User: The target is the bacterial addiction module antidote protein HigA: MNKREIPLIHPGEILLEDWLKPLGISQYALAKAIDVPPRRINEIILGKRGISADTALRLGAFFNTDAQSWLNLQSHYDAETARIALAPTLAHIVPFRAAGTAASV

The starting nanobody, numbered sequentially along its chain, is: QVQLVESGGGLVQPGGSLRLSCAASGFTFRDYVMTWVRQAPGKGPEWIAWILRYMFTLRTDSTKGRFTISRDNAKNTLYLQMTSLKPEDTALYYCAKGIRLDKIDKYRGPGTQVTVSS

Predicted starting complex, target first:
Amino acid sequence: MNKREIPLIHPGEILLEDWLKPLGISQYALAKAIDVPPRRINEIILGKRGISADTALRLGAFFNTDAQSWLNLQSHYDAETARIALAPTLAHIVPFRAAGTAASV
Amino acid sequence: QVQLVESGGGLVQPGGSLRLSCAASGFTFRDYVMTWVRQAPGKGPEWIAWILRYMFTLRTDSTKGRFTISRDNAKNTLYLQMTSLKPEDTALYYCAKGIRLDKIDKYRGPGTQVTVSS
Repeated sequence: MNKREIPLIHPGEILLEDWLKPLGISQYALAKAIDVPPRRINEIILGKRGISADTALRLGAFFNTDAQSWLNLQSHYDAETARIALAPTLAHIVPFRAAGTAASV
Repeated sequence: QVQLVESGGGLVQPGGSLRLSCAASGFTFRDYVMTWVRQAPGKGPEWIAWILRYMFTLRTDSTKGRFTISRDNAKNTLYLQMTSLKPEDTALYYCAKGIRLDKIDKYRGPGTQVTVSS
């Protein structure tokens, strides 16, 4: 596993370090509060599982946060992971040109 | 010591926009979660949004996506871009260091008043 100069942060690290720990909430207490198996929360925190829409809605209800915000964290992680893998391929994709930019359509 | 100073509030018509600023000093700004909170007359404090390290953001649903938190770590400044303002957005807006409300008095600024009225 390569070390990165700027870390690629899984949403589980954000949930643990920036939310659960400062609020004094255990993984087990969170799982009980949002009615999910403790294994789901543990796997998210270990980076083995992403935040699904189901989990994002439950987190949003519990923390009074926008569920979409939790999904955005996951989408960013997924996009950056994919961008690294696809960098050579993306360099060869030519942007689509709309008719208006080509010849005053 | 931690100092936070908000600016950019004022009187604005419904549908208008404002950009609030929060100048921070006395701590390593880029290393901390920052937040915007508002307090309307007769109400308790209401969290609006958090911005984490590395520019990740979380927000409450209360503003229906009309408000965007951002930061400039080079200038030690936190921002709140507000659009489509409504009279219900009238409140004292203040920034705070950290996530927890129960420590907000220690690590917040004095606030900037936003008034949305015709």

Advisor: All structures and outcomes here are computed predictions, with no binding measurements behind them.

User: What does Ile99Asp, in the nanobody's CDR3, do?

Advisor: Predicted affinity decreases. Ile99 rests against the target's Trp19 and Pro22, a nonpolar patch that probably suits a carboxylate poorly. The variant cannot be placed reliably, so its contacts are unknown. The starting design remains the template, the best so far, on which each round builds.

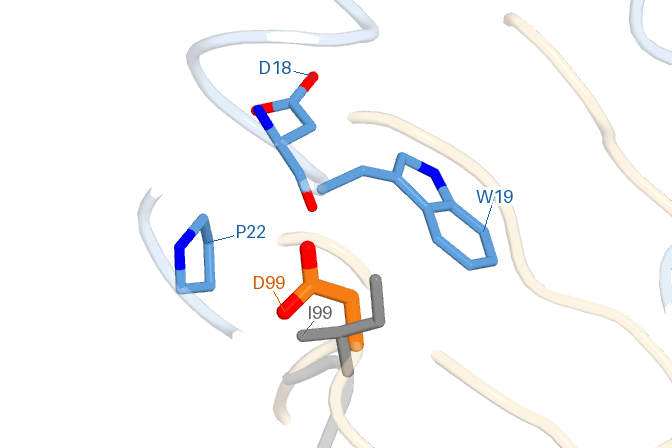
Ile99Asp is laid onto the template's pose, with the old side chain gray, the new one orange and target Asp18, Trp19 and Pro22 blue. In every panel, a dashed line is a polar contact in that particular model; some don't hold up in repeat predictions, and the text doesn't count them.

User: What about Trp50Phe, Leu52Ile and Phe56Thr together, in CDR2?

Advisor: They decrease predicted affinity. In the template, Trp50 touches target Trp19 and Thr65, Leu52 meets target Ile14, and Phe56 covers target Ile14, Leu73 and His76. Smaller side chains at 50 and 56 may bury less surface, but the new pose is uncertain and no edit is isolated.

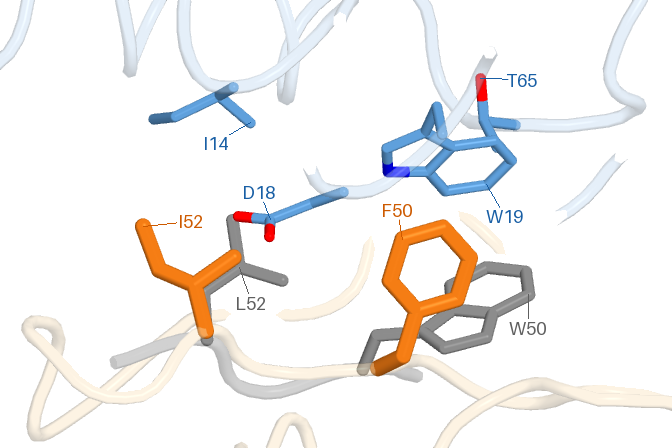
Trp50Phe and Leu52Ile are overlaid on the template near target Ile14, Asp18, Trp19 and Thr65.

User: And Trp50Arg alone?

Advisor: Predicted affinity decreases, and no dependable pose emerges. A flexible, charged chain is probably a poor substitute for the broad indole ring against target Trp19 and Thr65.

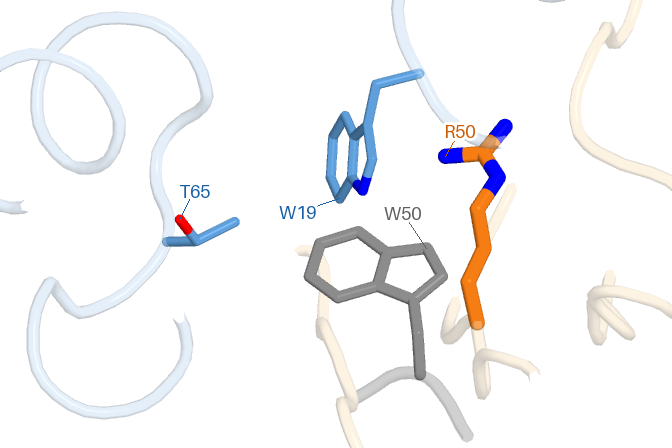
Trp50Arg appears beside target Trp19 and Thr65.

User: Suppose Trp50Tyr comes with Leu52Ile and Leu58Asn, all in CDR2?

Advisor: This round also decreases predicted affinity. The template's Leu58 nestles against target Trp19, Ser69 and Trp70, where a polar amide may fit badly. With the pose unresolved, any of the edits could contribute.

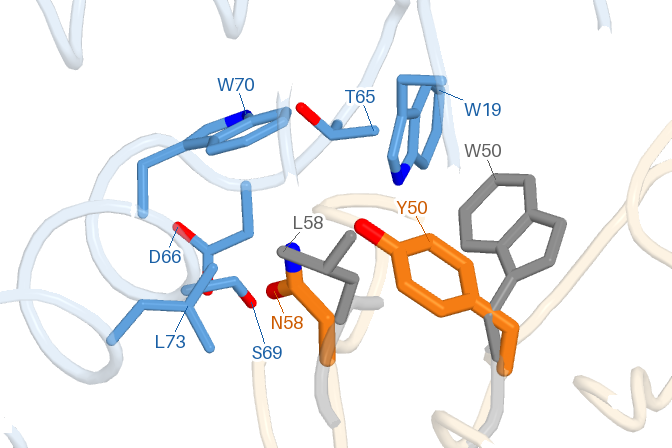
Leu58Asn and Trp50Tyr are overlaid on the template near target Trp19, Thr65, Ser69 and Trp70.

User: How does Val33His fare in CDR1?

Advisor: Predicted affinity decreases. Val33 lies against target Asp18. Histidine could in principle hydrogen-bond there, but its larger ring may crowd the site; there is no reliable pose to check.

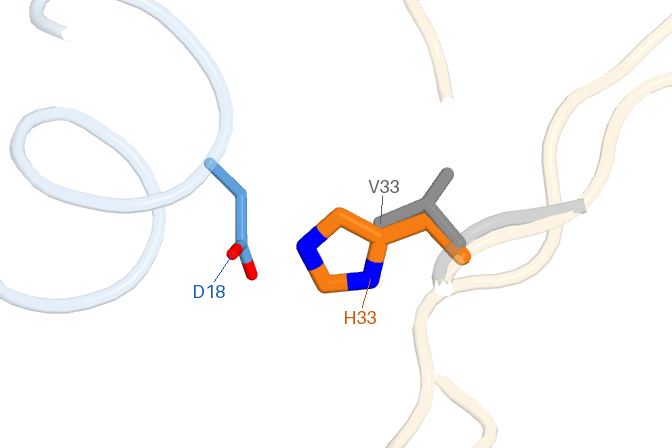
Val33His is overlaid on the template beside target Asp18.

User: What happens with Arg59Phe in CDR2?

Advisor: Predicted affinity is essentially unchanged, so the template keeps arginine. The salt bridge from position 59 to target Asp66 disappears, but its backbone hydrogen bonds to target Asp66 and Ser69 survive. Binder Lys64 now pairs with that aspartate and Leu58 reaches target Thr65, which may compensate.

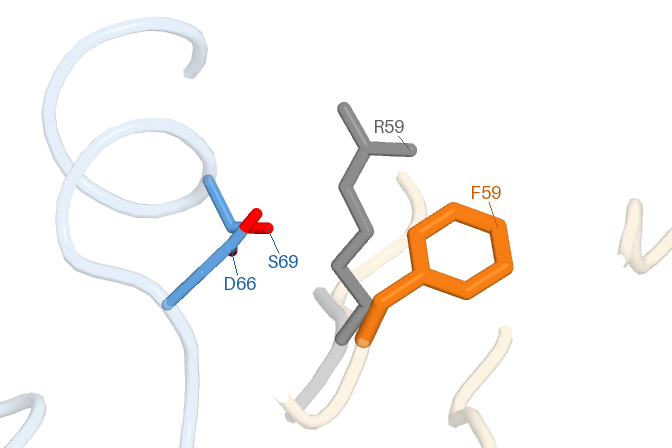
Arg59Phe is shown with target Asp66 and Ser69.

User: And Leu58Asp by itself?

Advisor: It decreases predicted affinity. The variant's placement is uncertain, but burying a charge where leucine meets target Trp19 and Trp70 would likely be costly, since a carboxylate must shed its water.

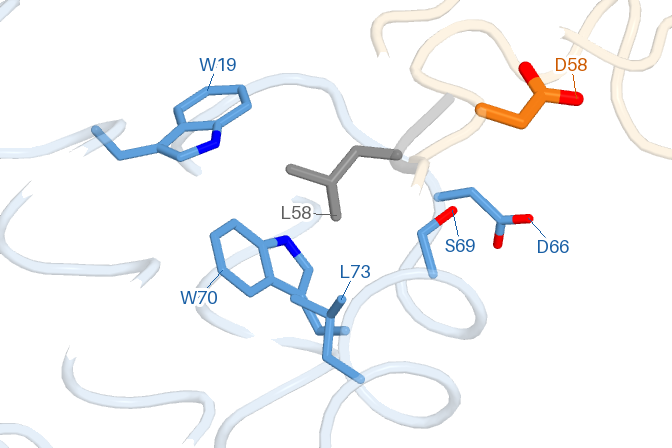
Leu58Asp is overlaid on the template near target Trp19, Ser69 and Trp70.

User: What does Met55Gly do in CDR2?

Advisor: Predicted affinity increases, and this variant becomes the template. Neither residue touches the target consistently, so their contacts do not explain the gain. Glycine might let the loop adopt a more suitable shape.

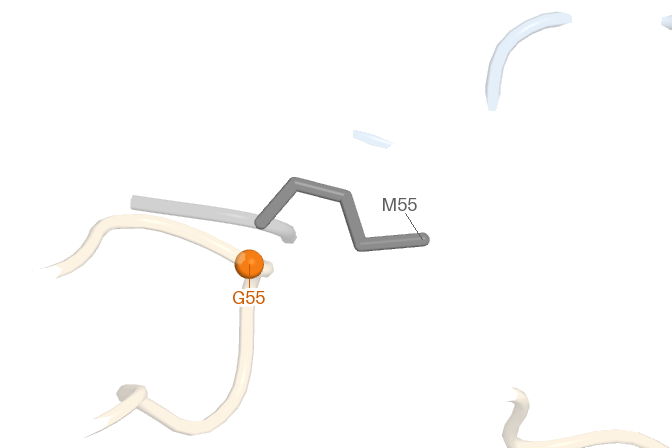
Met55Gly is shown with no target residue close enough to draw.

User: How about nearby Arg53His?

Advisor: Predicted affinity decreases sharply. In the current template, Arg53 forms a salt bridge with target Asp18. Histidine, shorter and mostly neutral, probably cannot replace it, and the variant has no trustworthy pose.

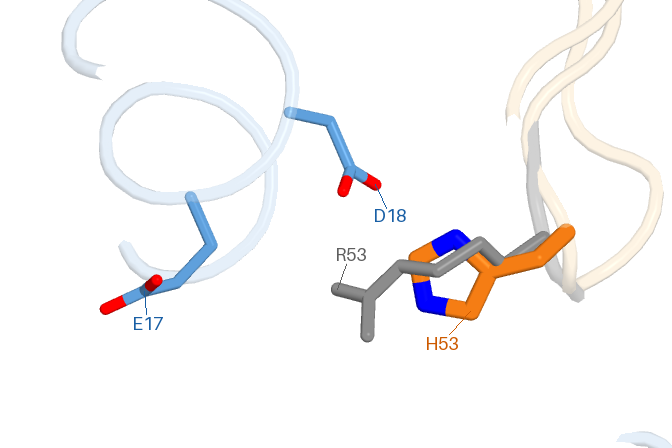
Arg53His is overlaid on the template near target Glu17 and Asp18.

User: What if Leu52Asn and Arg59Gln in CDR2 accompany Ile99Tyr in CDR3?

Advisor: The combination decreases predicted affinity. Asn52 replaces leucine's glancing contacts with a hydrogen bond to target Asp18, and Gln59 keeps the backbone bonds. Tyr99 retains contact with target Trp19, Pro22 and Leu23 while bonding to the target backbone at Asp18 and Trp19. However, the Arg53 salt bridge is lost, and binder Trp50 leaves target Thr65. Those losses may outweigh the new bonds.

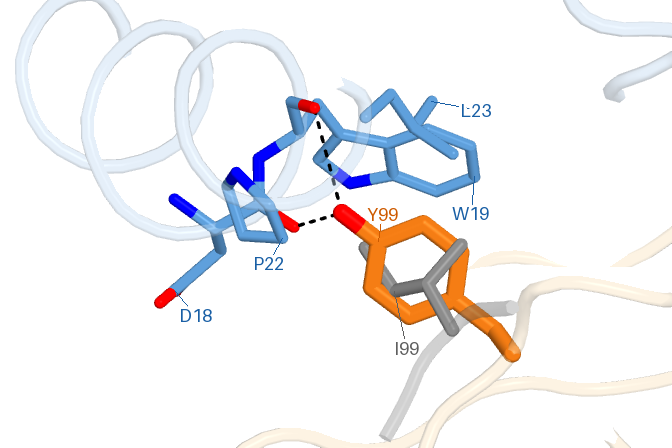
Ile99Tyr appears among target Asp18, Trp19, Pro22 and Leu23.

User: What comes of Trp50Val?

Advisor: Predicted affinity decreases. Valine still touches target Trp19 but loses Thr65. Binder Trp47 picks up that threonine and Thr60 bonds to target Asn64, apparently without making up for the missing ring.

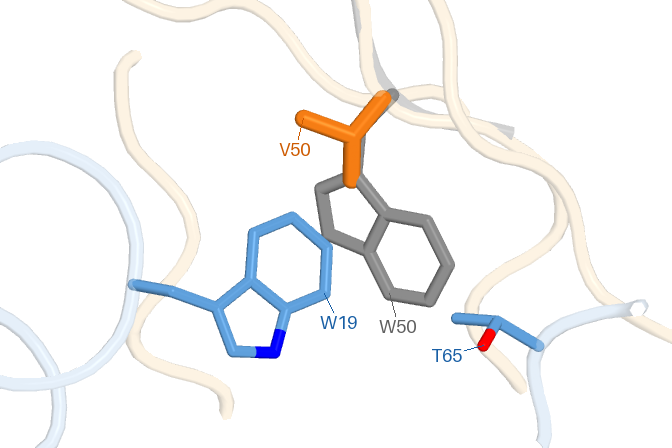
Trp50Val is shown next to target Trp19 and Thr65.

User: And Phe56Leu and Leu58Lys in CDR2, with Arg100Gln in CDR3?

Advisor: There is a large decrease in predicted affinity. The edits remove the ring against target Ile14, Leu73 and His76, put a charge beside the target's tryptophans, and replace the arginine touching target Leu23. Without a reliable pose or separate variants, their shares are unclear.

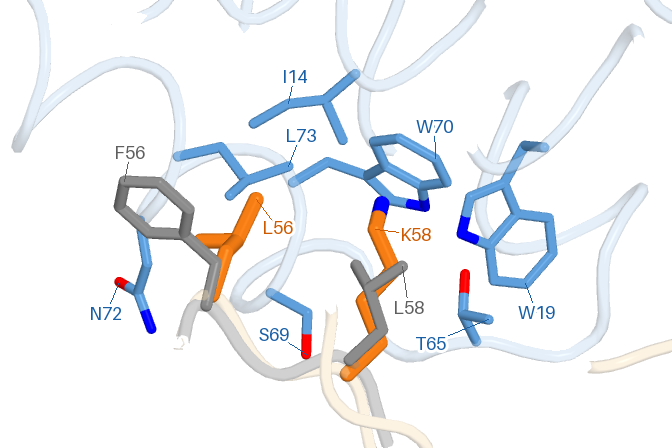
Leu58Lys and Phe56Leu are overlaid on the template near target Ile14, Trp19, Trp70 and Leu73.

User: How does Leu58Phe fare?

Advisor: Predicted affinity increases greatly, making this the template. Phenylalanine keeps leucine's contacts with target Trp19, Ser69 and Trp70 and also reaches Ile14, Thr65 and Leu73, suggesting that it fills a largely hydrophobic pocket more completely. Elsewhere, binder Thr60 gains a hydrogen bond to the backbone of target Asn64, while Arg100 draws back from target Leu23.

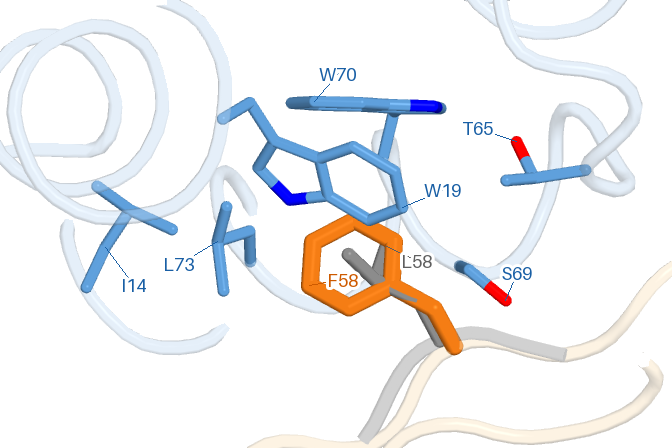
Leu58Phe sits among target Ile14, Trp19, Thr65, Ser69, Trp70 and Leu73.

User: What about Leu52Asp, Phe58Val and Arg100Tyr?

Advisor: Together they decrease predicted affinity steeply. Val58 no longer reaches target Ile14, Trp70 or Leu73. Where Leu52 meets target Ile14 and Asp18, Asp52 only grazes the isoleucine, while Tyr100 settles against target Pro22. An underfilled pocket and repulsion from target Asp18 are both plausible causes.

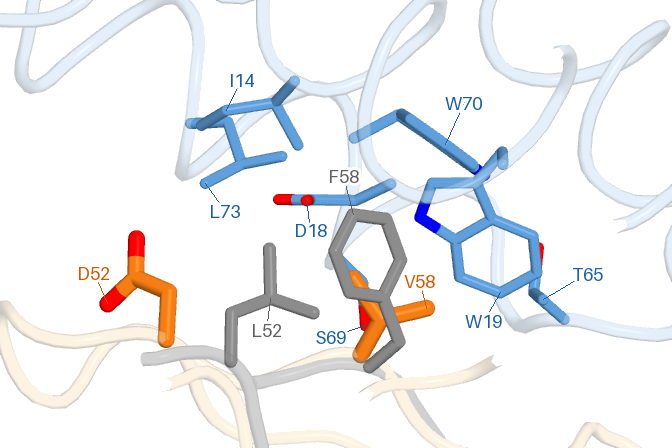
Phe58Val and Leu52Asp appear with target Ile14, Asp18, Trp19, Trp70 and Leu73.

User: And Phe29Ile in CDR1, Tyr54Arg in CDR2 and Lys103Glu in CDR3?

Advisor: Predicted affinity increases, and all three enter the template. Tyr54 lies against target Pro7 and Ile9; Arg54 keeps the Ile9 contact and forms salt bridges with target Glu13 and Asp18. Binder Ile99 loses target Pro22. Charge pairing is a likely explanation, since positions 29 and 103 make no lasting target contact, but this round cannot assign credit.

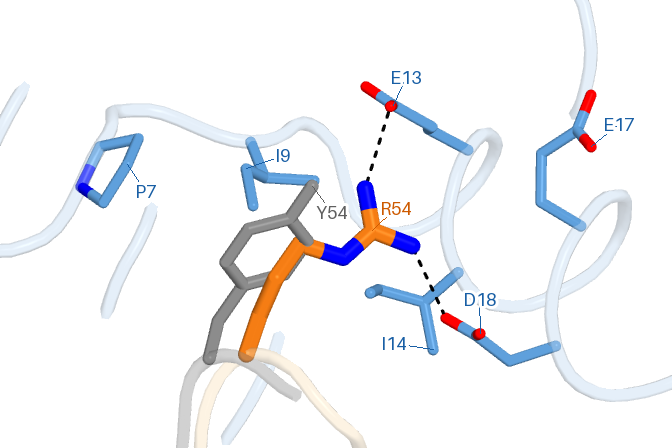
Tyr54Arg is shown with target Pro7, Ile9, Glu13 and Asp18.

User: What does Phe58Gln do?

Advisor: Predicted affinity decreases greatly. Glutamine hydrogen-bonds to target Trp19 and still touches Ser69, but gives up Ile14, Thr65, Trp70 and Leu73. Binder Arg54 also loses its bridge to target Asp18. The polar bond seems a poor trade for the buried ring.

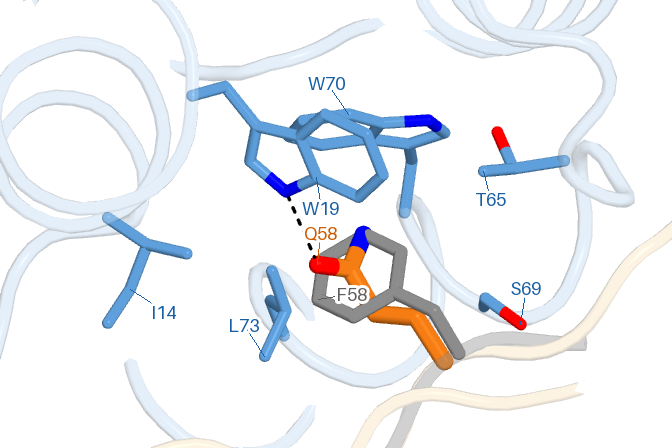
Phe58Gln sits among target Ile14, Trp19, Thr65, Ser69, Trp70 and Leu73.

User: Which design ranks highest overall?

Advisor: The template carrying Phe29Ile, Tyr54Arg, Met55Gly, Leu58Phe and Lys103Glu. Its predicted affinity is far above the starting design's, and its interface is modelled with confidence.

Its sequence is: QVQLVESGGGLVQPGGSLRLSCAASGFTIRDYVMTWVRQAPGKGPEWIAWILRRGFTFRTDSTKGRFTISRDNAKNTLYLQMTSLKPEDTALYYCAKGIRLDEIDKYRGPGTQVTVSS

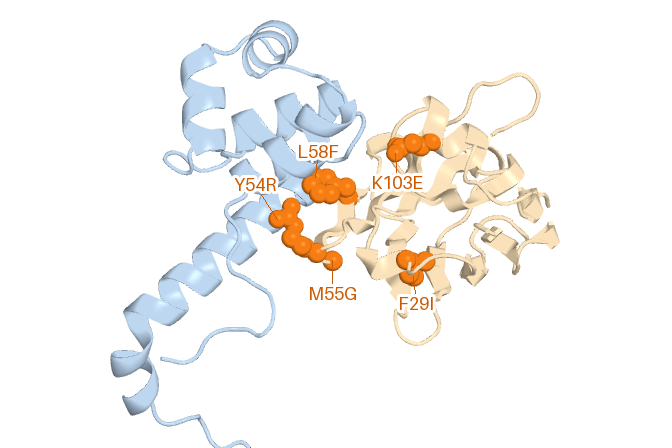
The final complex shows the target in pale blue and the binder in pale orange, with side chains that differ from the start as orange spheres.

User: What does HigA want from a binder?

Advisor: The predictions favor a hydrophobic core built on CDR2: phenylalanine at 58 against target Ile14, Trp19, Trp70 and Leu73, flanked by tryptophan at 50. Leu52 and Phe56 extend that surface, although no edit tests either alone.

Around the core, they favor arginine at 53, and probably 54, facing the acidic patch around target Asp18, with valine preferred to histidine at 33 and isoleucine to aspartate at 99. Position 59 bonds to target Asp66 and Ser69 through its backbone and tolerates phenylalanine, while glycine is favored at 55 without steady contact.

They disfavor small, polar or charged side chains at 58, a smaller or charged one at 50, and new hydrogen bonds that come at the expense of packing or the salt bridges to target Asp18.